# Shaping a minibinder against an SRPBCC family protein

How does a small helical protein cover a surface where aromatic and aliphatic side chains lie among polar and charged ones? Burying the greasy groups pays, but stripping water from their neighbours costs energy. Our target, an SRPBCC family protein, poses this problem to a 66-residue minibinder.

Target: MIDPHCHSSSIMVERPAAVAFELMSDGLKQGQWAWGSLNRTELEPGLFCGTSTFTGKQTFVRLNVDRPRFQVDYEVGPAKDAMQFRNMSRVIPGELLRMGPDKCVVTLLTWRLETQTDAEWIQFGTIHEAEMFLIKGILERA

Starting binder: MFREIIDRFLAFLDNEELLDKFFDAVEELLEFAKSPDYSPDFDRDKFRYFAEELLERAREVRDEFR

Backbone model:
Amino acid sequence: MIDPHCHSSSIMVERPAAVAFELMSDGLKQGQWAWGSLNRTELEPGLFCGTSTFTGKQTFVRLNVDRPRFQVDYEVGPAKDAMQFRNMSRVIPGELLRMGPDKCVVTLLTWRLETQTDAEWIQFGTIHEAEMFLIKGILERA
Amino acid sequence: MFREIIDRFLAFLDNEELLDKFFDAVEELLEFAKSPDYSPDFDRDKFRYFAEELLERAREVRDEFR
């Protein structure tokens, strides 16, 4: 790792980018696979609450969607008034990578908080790696 | 209970290669749950129980592929 401040996990998905982006930009659908905030309800447009597999407590997630870039910024926190930017997703259409229109690359990013120990940091990155396989499975199952 | 979540995850992983990769990632997470450096914000016992049940059920599904 060249810089220990950001962890990225990427996976190629054999579906068009728009299909993948629909999953990544839908806060309720993310409650199917996001271990830190499963089984979400929508509290208001773009704001969700789910249950963390890791703490057993509620986790609040706000999505800030940039549809032209297939990008979503995620704010996360233990309460509606205690959220902070933590994660980002980006979908790159396969056309831009010479893979063709029926493939894309989905990337999850997380940034390290200064208060995280090395073990906590590595653990969050590994969680994202496990989640990439769930995301691919969801998108490719028929 | 975690059973519905586990069944959902495994339903998403409907081919052997994808299931194997997921299994390996969960095993790595379980090793962190056993580490003395495990985060104080995480409920170690709750996550360990979830991960162990997930891996046990995943083994059963993987055996059906083979």

Every structure and every effect on binding here is computed rather than measured. Each step changes the working design, the best binder so far, and is judged against it. Changes carry forward only where stated.

## F to Y at position 22, Y to N at 38

Problem: What follows from adding a hydroxyl in helix 2 and removing a loop ring?

Solution: Binding is predicted to diminish. Binder Y22 hydrogen-bonds to target W35 instead of packing against it, and N38 lets go of target Q123. Either lost packing contact could matter.

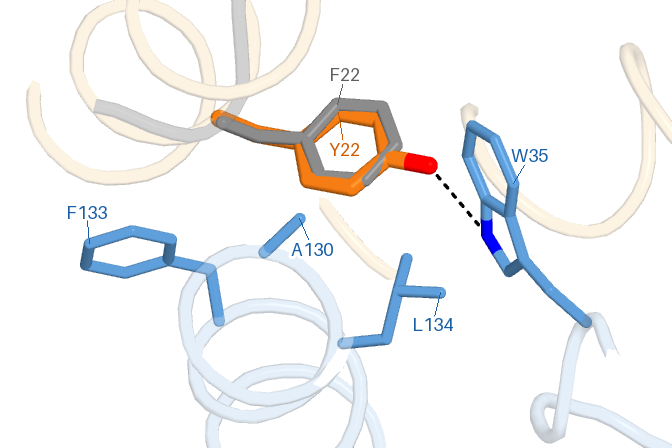
F to Y at position 22 (old side chain gray, new orange), with target W35, A130, F133 and L134 in blue. The close-ups each come from a single predicted structure, whose polar contacts are dashed; the text counts only contacts that most of the models share.

## A to D at position 11, S to G at 39

Problem: What about an acid in helix 1 and a loop glycine?

Solution: The pair is predicted to boost binding, and both changes are kept. Binder position 11 still only grazes target R141, while G39 hydrogen-bonds to target E120 through its backbone. Binder D37, Y38 and F47 gain contacts with target T117, A119 and T53, respectively. Glycine may let the loop settle, though neither change is tested alone.

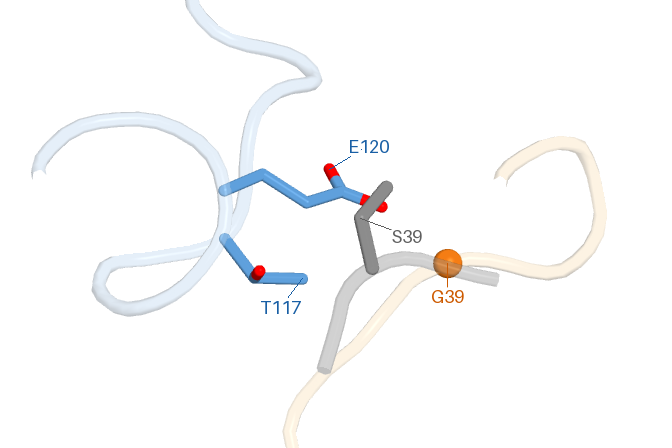
S to G at position 39, with target T117 and E120.

## D to S at position 37, D to L at 41

Problem: How does the loop fare without two of its acids?

Solution: We get a predicted loss. Binder S37 loses the backbone hydrogen bond to target T117. L41 trades a salt bridge with target K57 for packing against target E120, probably a poor partner for leucine.

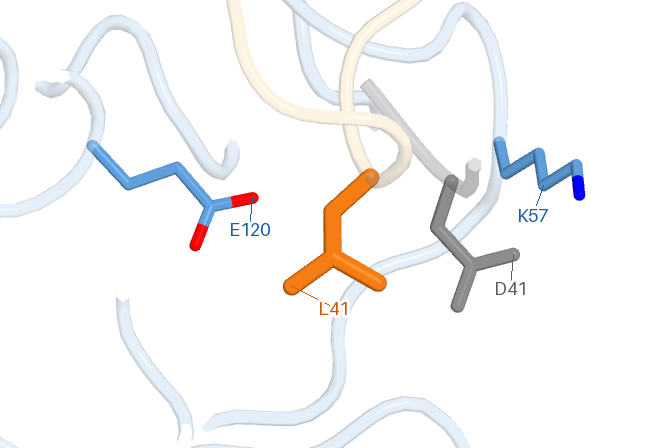
D to L at position 41, with target K57 and E120.

## L to I at position 18, D to E at 37

Problem: Do shifted branching in helix 2 and a longer loop acid matter?

Solution: They are predicted to diminish binding. Binder I18 retains target F133 and K136, but E37 loses target T117 and binder Y38 leaves target A119, suggesting a looser loop.

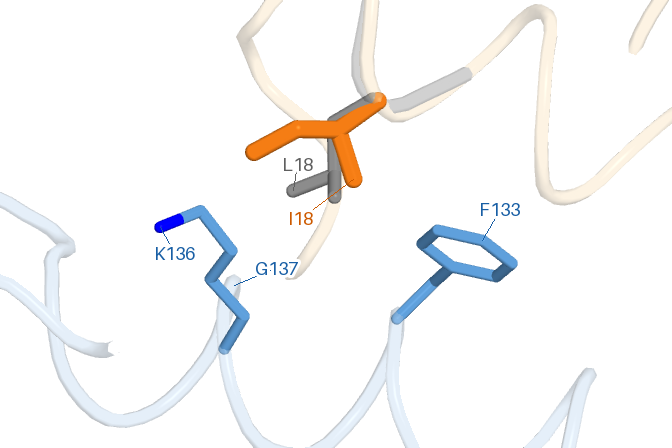
L to I at position 18, with target F133, K136 and G137.

## I to M at position 5, L to R at 29

Problem: What if helix 1 takes methionine and helix 2 arginine?

Solution: A large predicted loss follows, with no reliable placement of the binder. Its I5 had touched target L38, and its L29 target W35, Q123, T126 and I127. Burying a charge there may be costly.

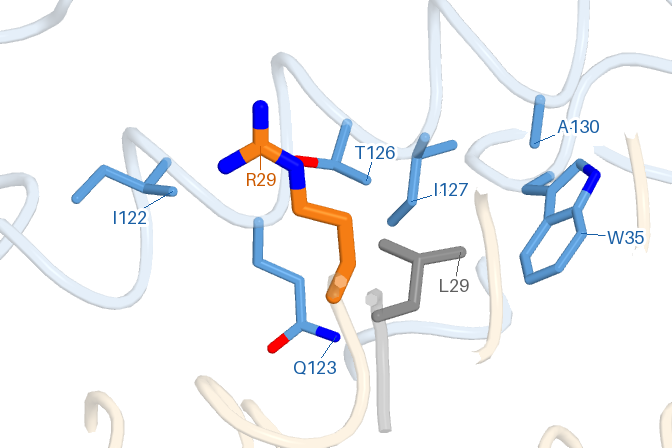
L to R at position 29, overlaid on the earlier pose, with target W35, Q123, T126 and I127.

## L to S at position 13, L to Y at 54

Problem: What happens when a loop leucine shrinks and one in helix 3 grows?

Solution: Predicted binding diminishes sharply, and the complex becomes uncertain. Serine may be too small to cover target F133 and L134 as leucine did, or tyrosine may crowd target W35.

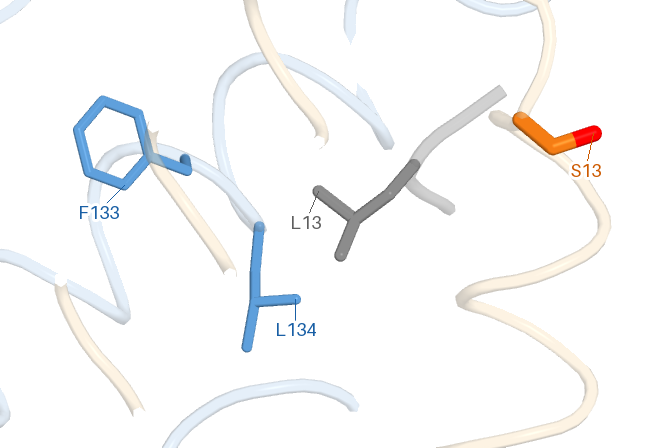
L to S at position 13, overlaid on the earlier pose, with target F133 and L134.

## D to E at position 37, F to I at 47

Problem: How does the longer loop acid combine with isoleucine in helix 3?

Solution: Predicted binding holds about level. Binder E37 loses target T117, while I47 keeps only target F54 and Q123, releasing W35, T53 and I127. New packing by binder F2 and F50 may compensate.

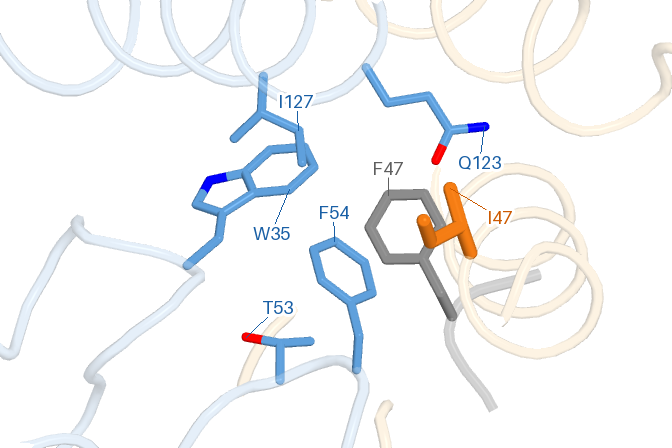
F to I at position 47, with target W35, T53, F54, Q123 and I127.

## F to W at position 22, D to N at 37

Problem: What do a bigger ring in helix 2 and a loop amide bring?

Solution: They bring a large predicted loss. Despite its size, binder W22 loses target W35, suggesting a mismatch in shape. N37 also gives up the backbone bond to target T117.

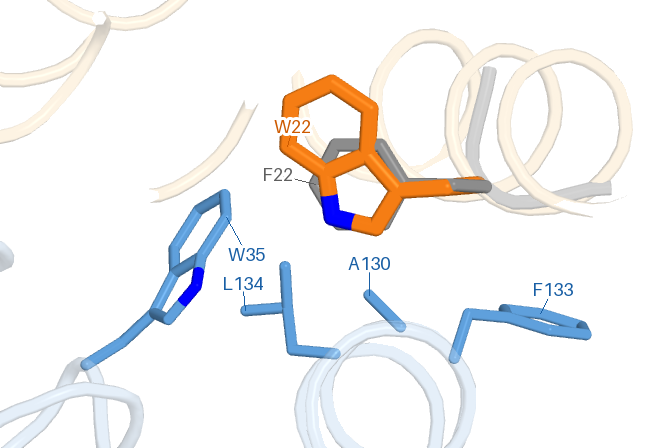
F to W at position 22, with target W35, A130, F133 and L134.

## K to R at position 21, F to Y at 50

Problem: Do conservative swaps in helices 2 and 3 register?

Solution: They do, as a predicted loss. Binder R21 still meets target F133, and Y50 still meets target W35 and T53, so the contacts offer no explanation.

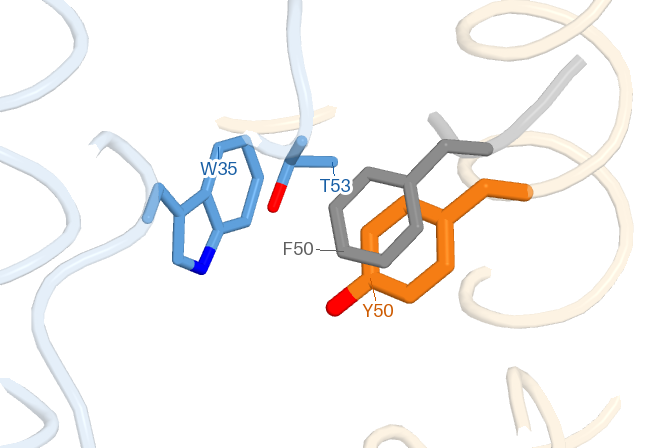
F to Y at position 50, with target W35 and T53.

## I to L at position 5, F to H at 12

Problem: How does helix 1 respond to an isomer and a polar ring?

Solution: Binding is predicted to diminish greatly. Binder L5 keeps target L38, but H12 retains only target I138, dropping Q32 and R141. Binder R8 loses its contacts too. Histidine may cover this patch poorly.

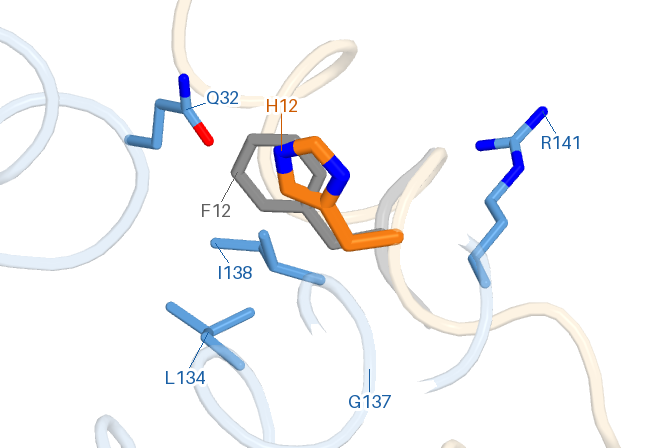
F to H at position 12, with target Q32, I138 and R141.

## F to L at position 42, F to R at 50

Problem: What comes of replacing rings in the loop and helix 3?

Solution: The predicted loss is large. Binder L42 leaves target F54 and Q123, and R50 no longer rests against target W35 and T53. Flat rings probably suit these surfaces better.

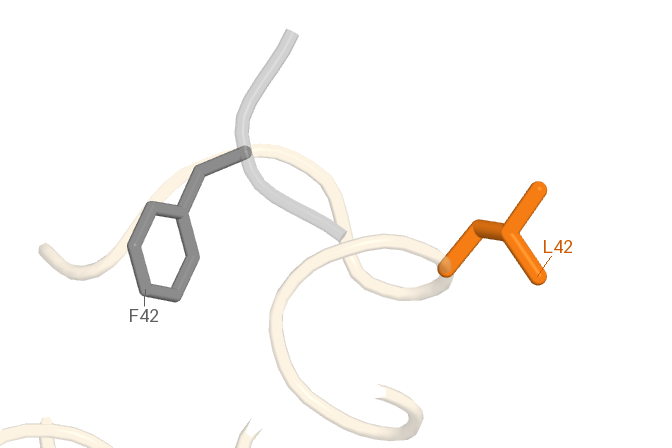
F to L at position 42, with the old binder overlaid on the new pose.

## F to L at position 12, D to K at 14

Problem: What about leucine in helix 1 and a charge reversal just beyond?

Solution: Predicted binding diminishes steeply. Binder L12, like histidine, holds target I138 but loses Q32 and R141. Binder D14 had only brushed target R141, although lysine might be repelled there.

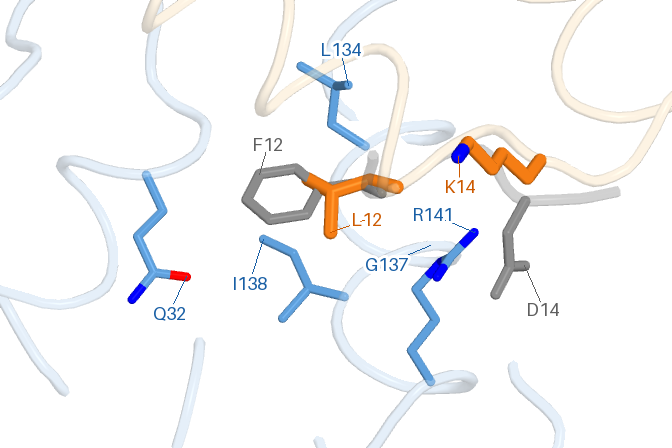
F to L at position 12 and D to K at 14, with target Q32, I138 and R141.

## R to M at position 8, D to E at 14

Problem: What if helix 1 sheds a charge and the following loop lengthens an acid?

Solution: The result is a predicted loss. Binder M8 still touches target Q32 but lacks arginine's hydrogen bonds to target G31 and N39, a plausible cause. Binder E14 remains peripheral.

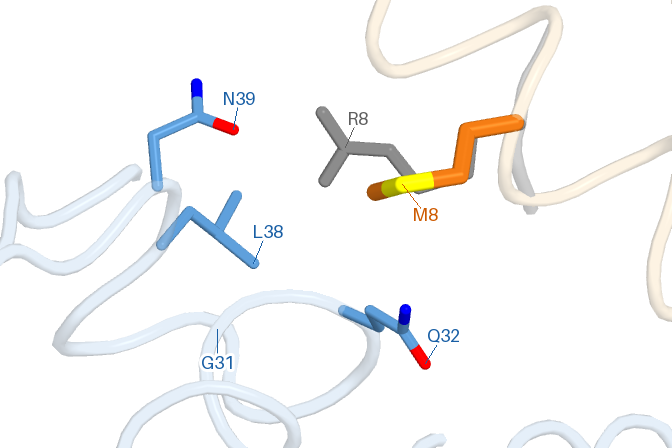
R to M at position 8, with target G31, Q32 and N39.

## F to M at position 9, F to V at 22

Problem: How do nonaromatic hydrophobic residues serve in helices 1 and 2?

Solution: They give a large predicted loss. Binder M9 loses target W33, and V22 scarcely reaches target W35, A130, F133 and L134. The interface appears underfilled despite new contacts from binder F2.

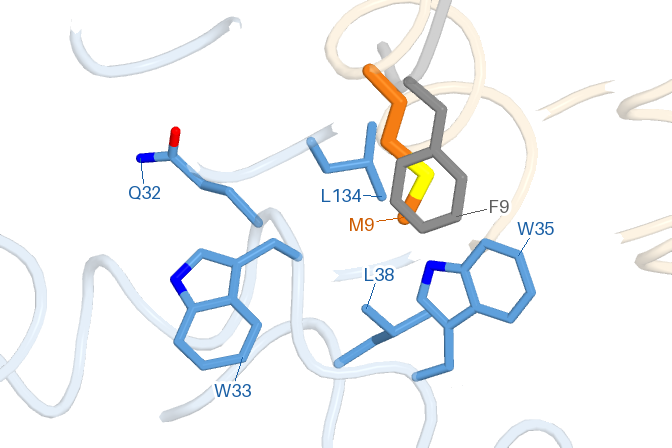
F to M at position 9, with target W33, W35, L38 and L134.

## F to R at position 9, Y to L at 38

Problem: Where do arginine in helix 1 and a loop leucine lead?

Solution: Binding is predicted to diminish severely, and no trustworthy arrangement emerges. Arginine probably suits target W33, W35, L38 and L134 badly, while leucine cannot reproduce tyrosine's hydrogen bond to target Q123.

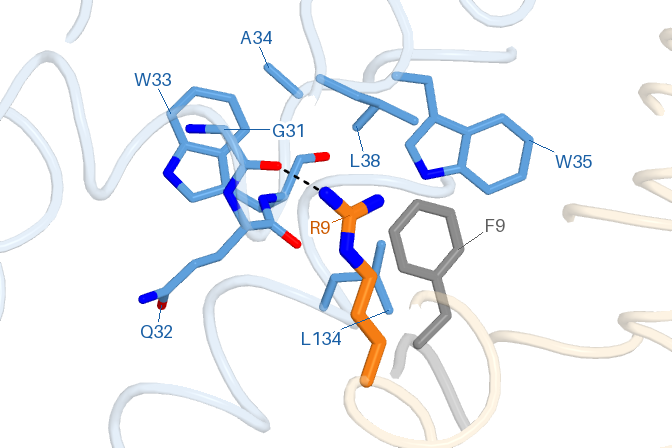
F to R at position 9, with target W33, W35, L38 and L134.

## L to H at position 29, F to Y at 42

Problem: What do polar rings do in helix 2 and the next loop?

Solution: Predicted binding is essentially unchanged. Binder H29 keeps most of leucine's packing and hydrogen-bonds to target T126, perhaps offsetting its polarity. Y42 retains target F54 and exchanges Q123 for E120.

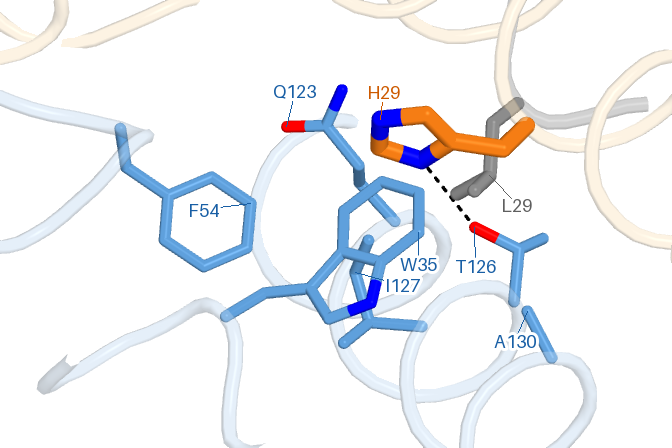
L to H at position 29, with target W35, Q123, T126 and I127.

## I to N at position 5, A to L at 25

Problem: What follows from an amide in helix 1 and more bulk in helix 2?

Solution: We get a predicted gain, and both changes join the working design. Binder N5 keeps target L38 and hydrogen-bonds to target N39. L25 extends beyond target A130 to E129 and F133, though binder L18 and F22 release F133. Either change could supply the benefit.

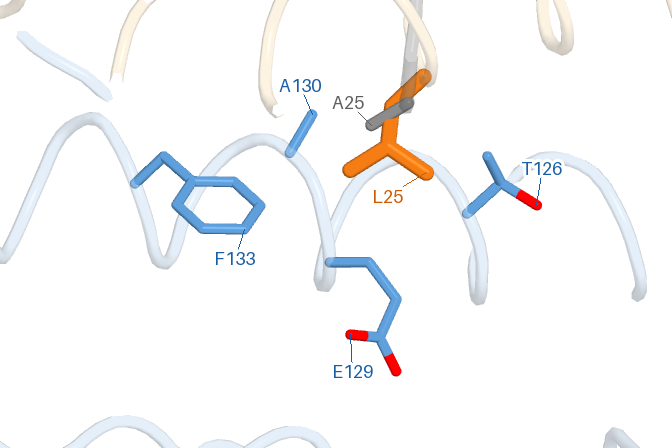
A to L at position 25, with target E129, A130 and F133.

## K to G at position 21, F to Y at 47

Problem: What about glycine in helix 2 and a hydroxyl in helix 3?

Solution: A large loss is predicted. Binder G21 nearly abandons target F133 and may weaken its helix. Y47 gains target Q123 and I127, but both it and binder V26 lose target W35.

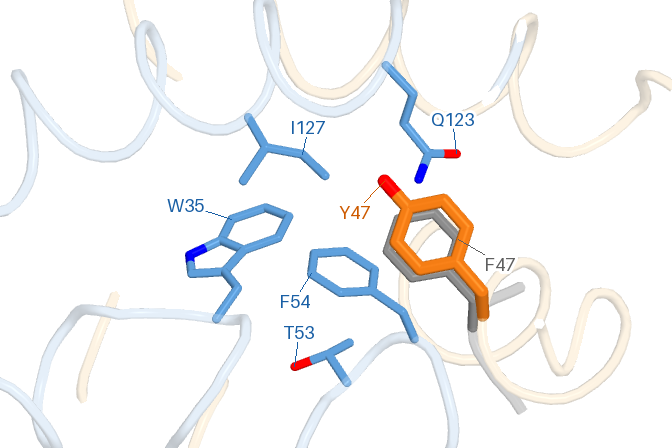
F to Y at position 47, with target W35, T53, F54, Q123 and I127.

## What this target wants

The best design carries D11 and G39 from step 2 and N5 and L25 from step 17, a large predicted gain over the start with a confidently modelled interface.

Final binder: MFRENIDRFLDFLDNEELLDKFFDLVEELLEFAKSPDYGPDFDRDKFRYFAEELLERAREVRDEFR

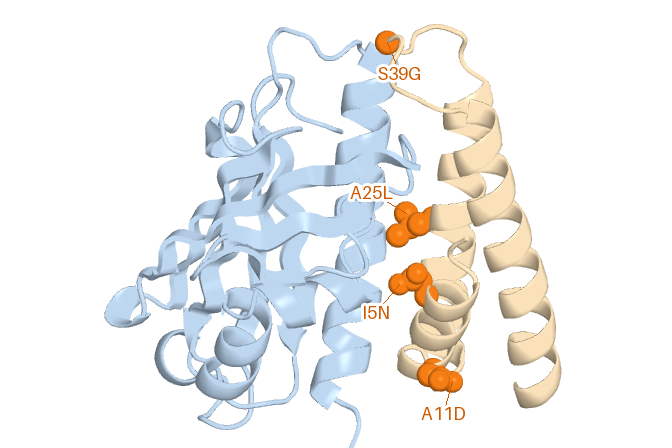
The final complex, with target pale blue, binder pale orange and changed side chains as orange spheres.

The predictions favor hydrophobic cover over target W35, F133 and L134, supplied by binder F9, L13, F22, L25, L29, F50 and L54, with F12 against target Q32 and I138. Around this core they favor polar partners: binder N5 for target N39, D41 for target K57, and the G39 backbone for target E120.

Because changes come in pairs, individual preferences remain inferences. Binder position 29 appears to accept histidine, 42 tyrosine and 47 isoleucine. The predictions argue against replacing phenylalanine at 9, 12 or 22, putting arginine at 9, 29 or 50, or removing the polar side chains at 8 and 41.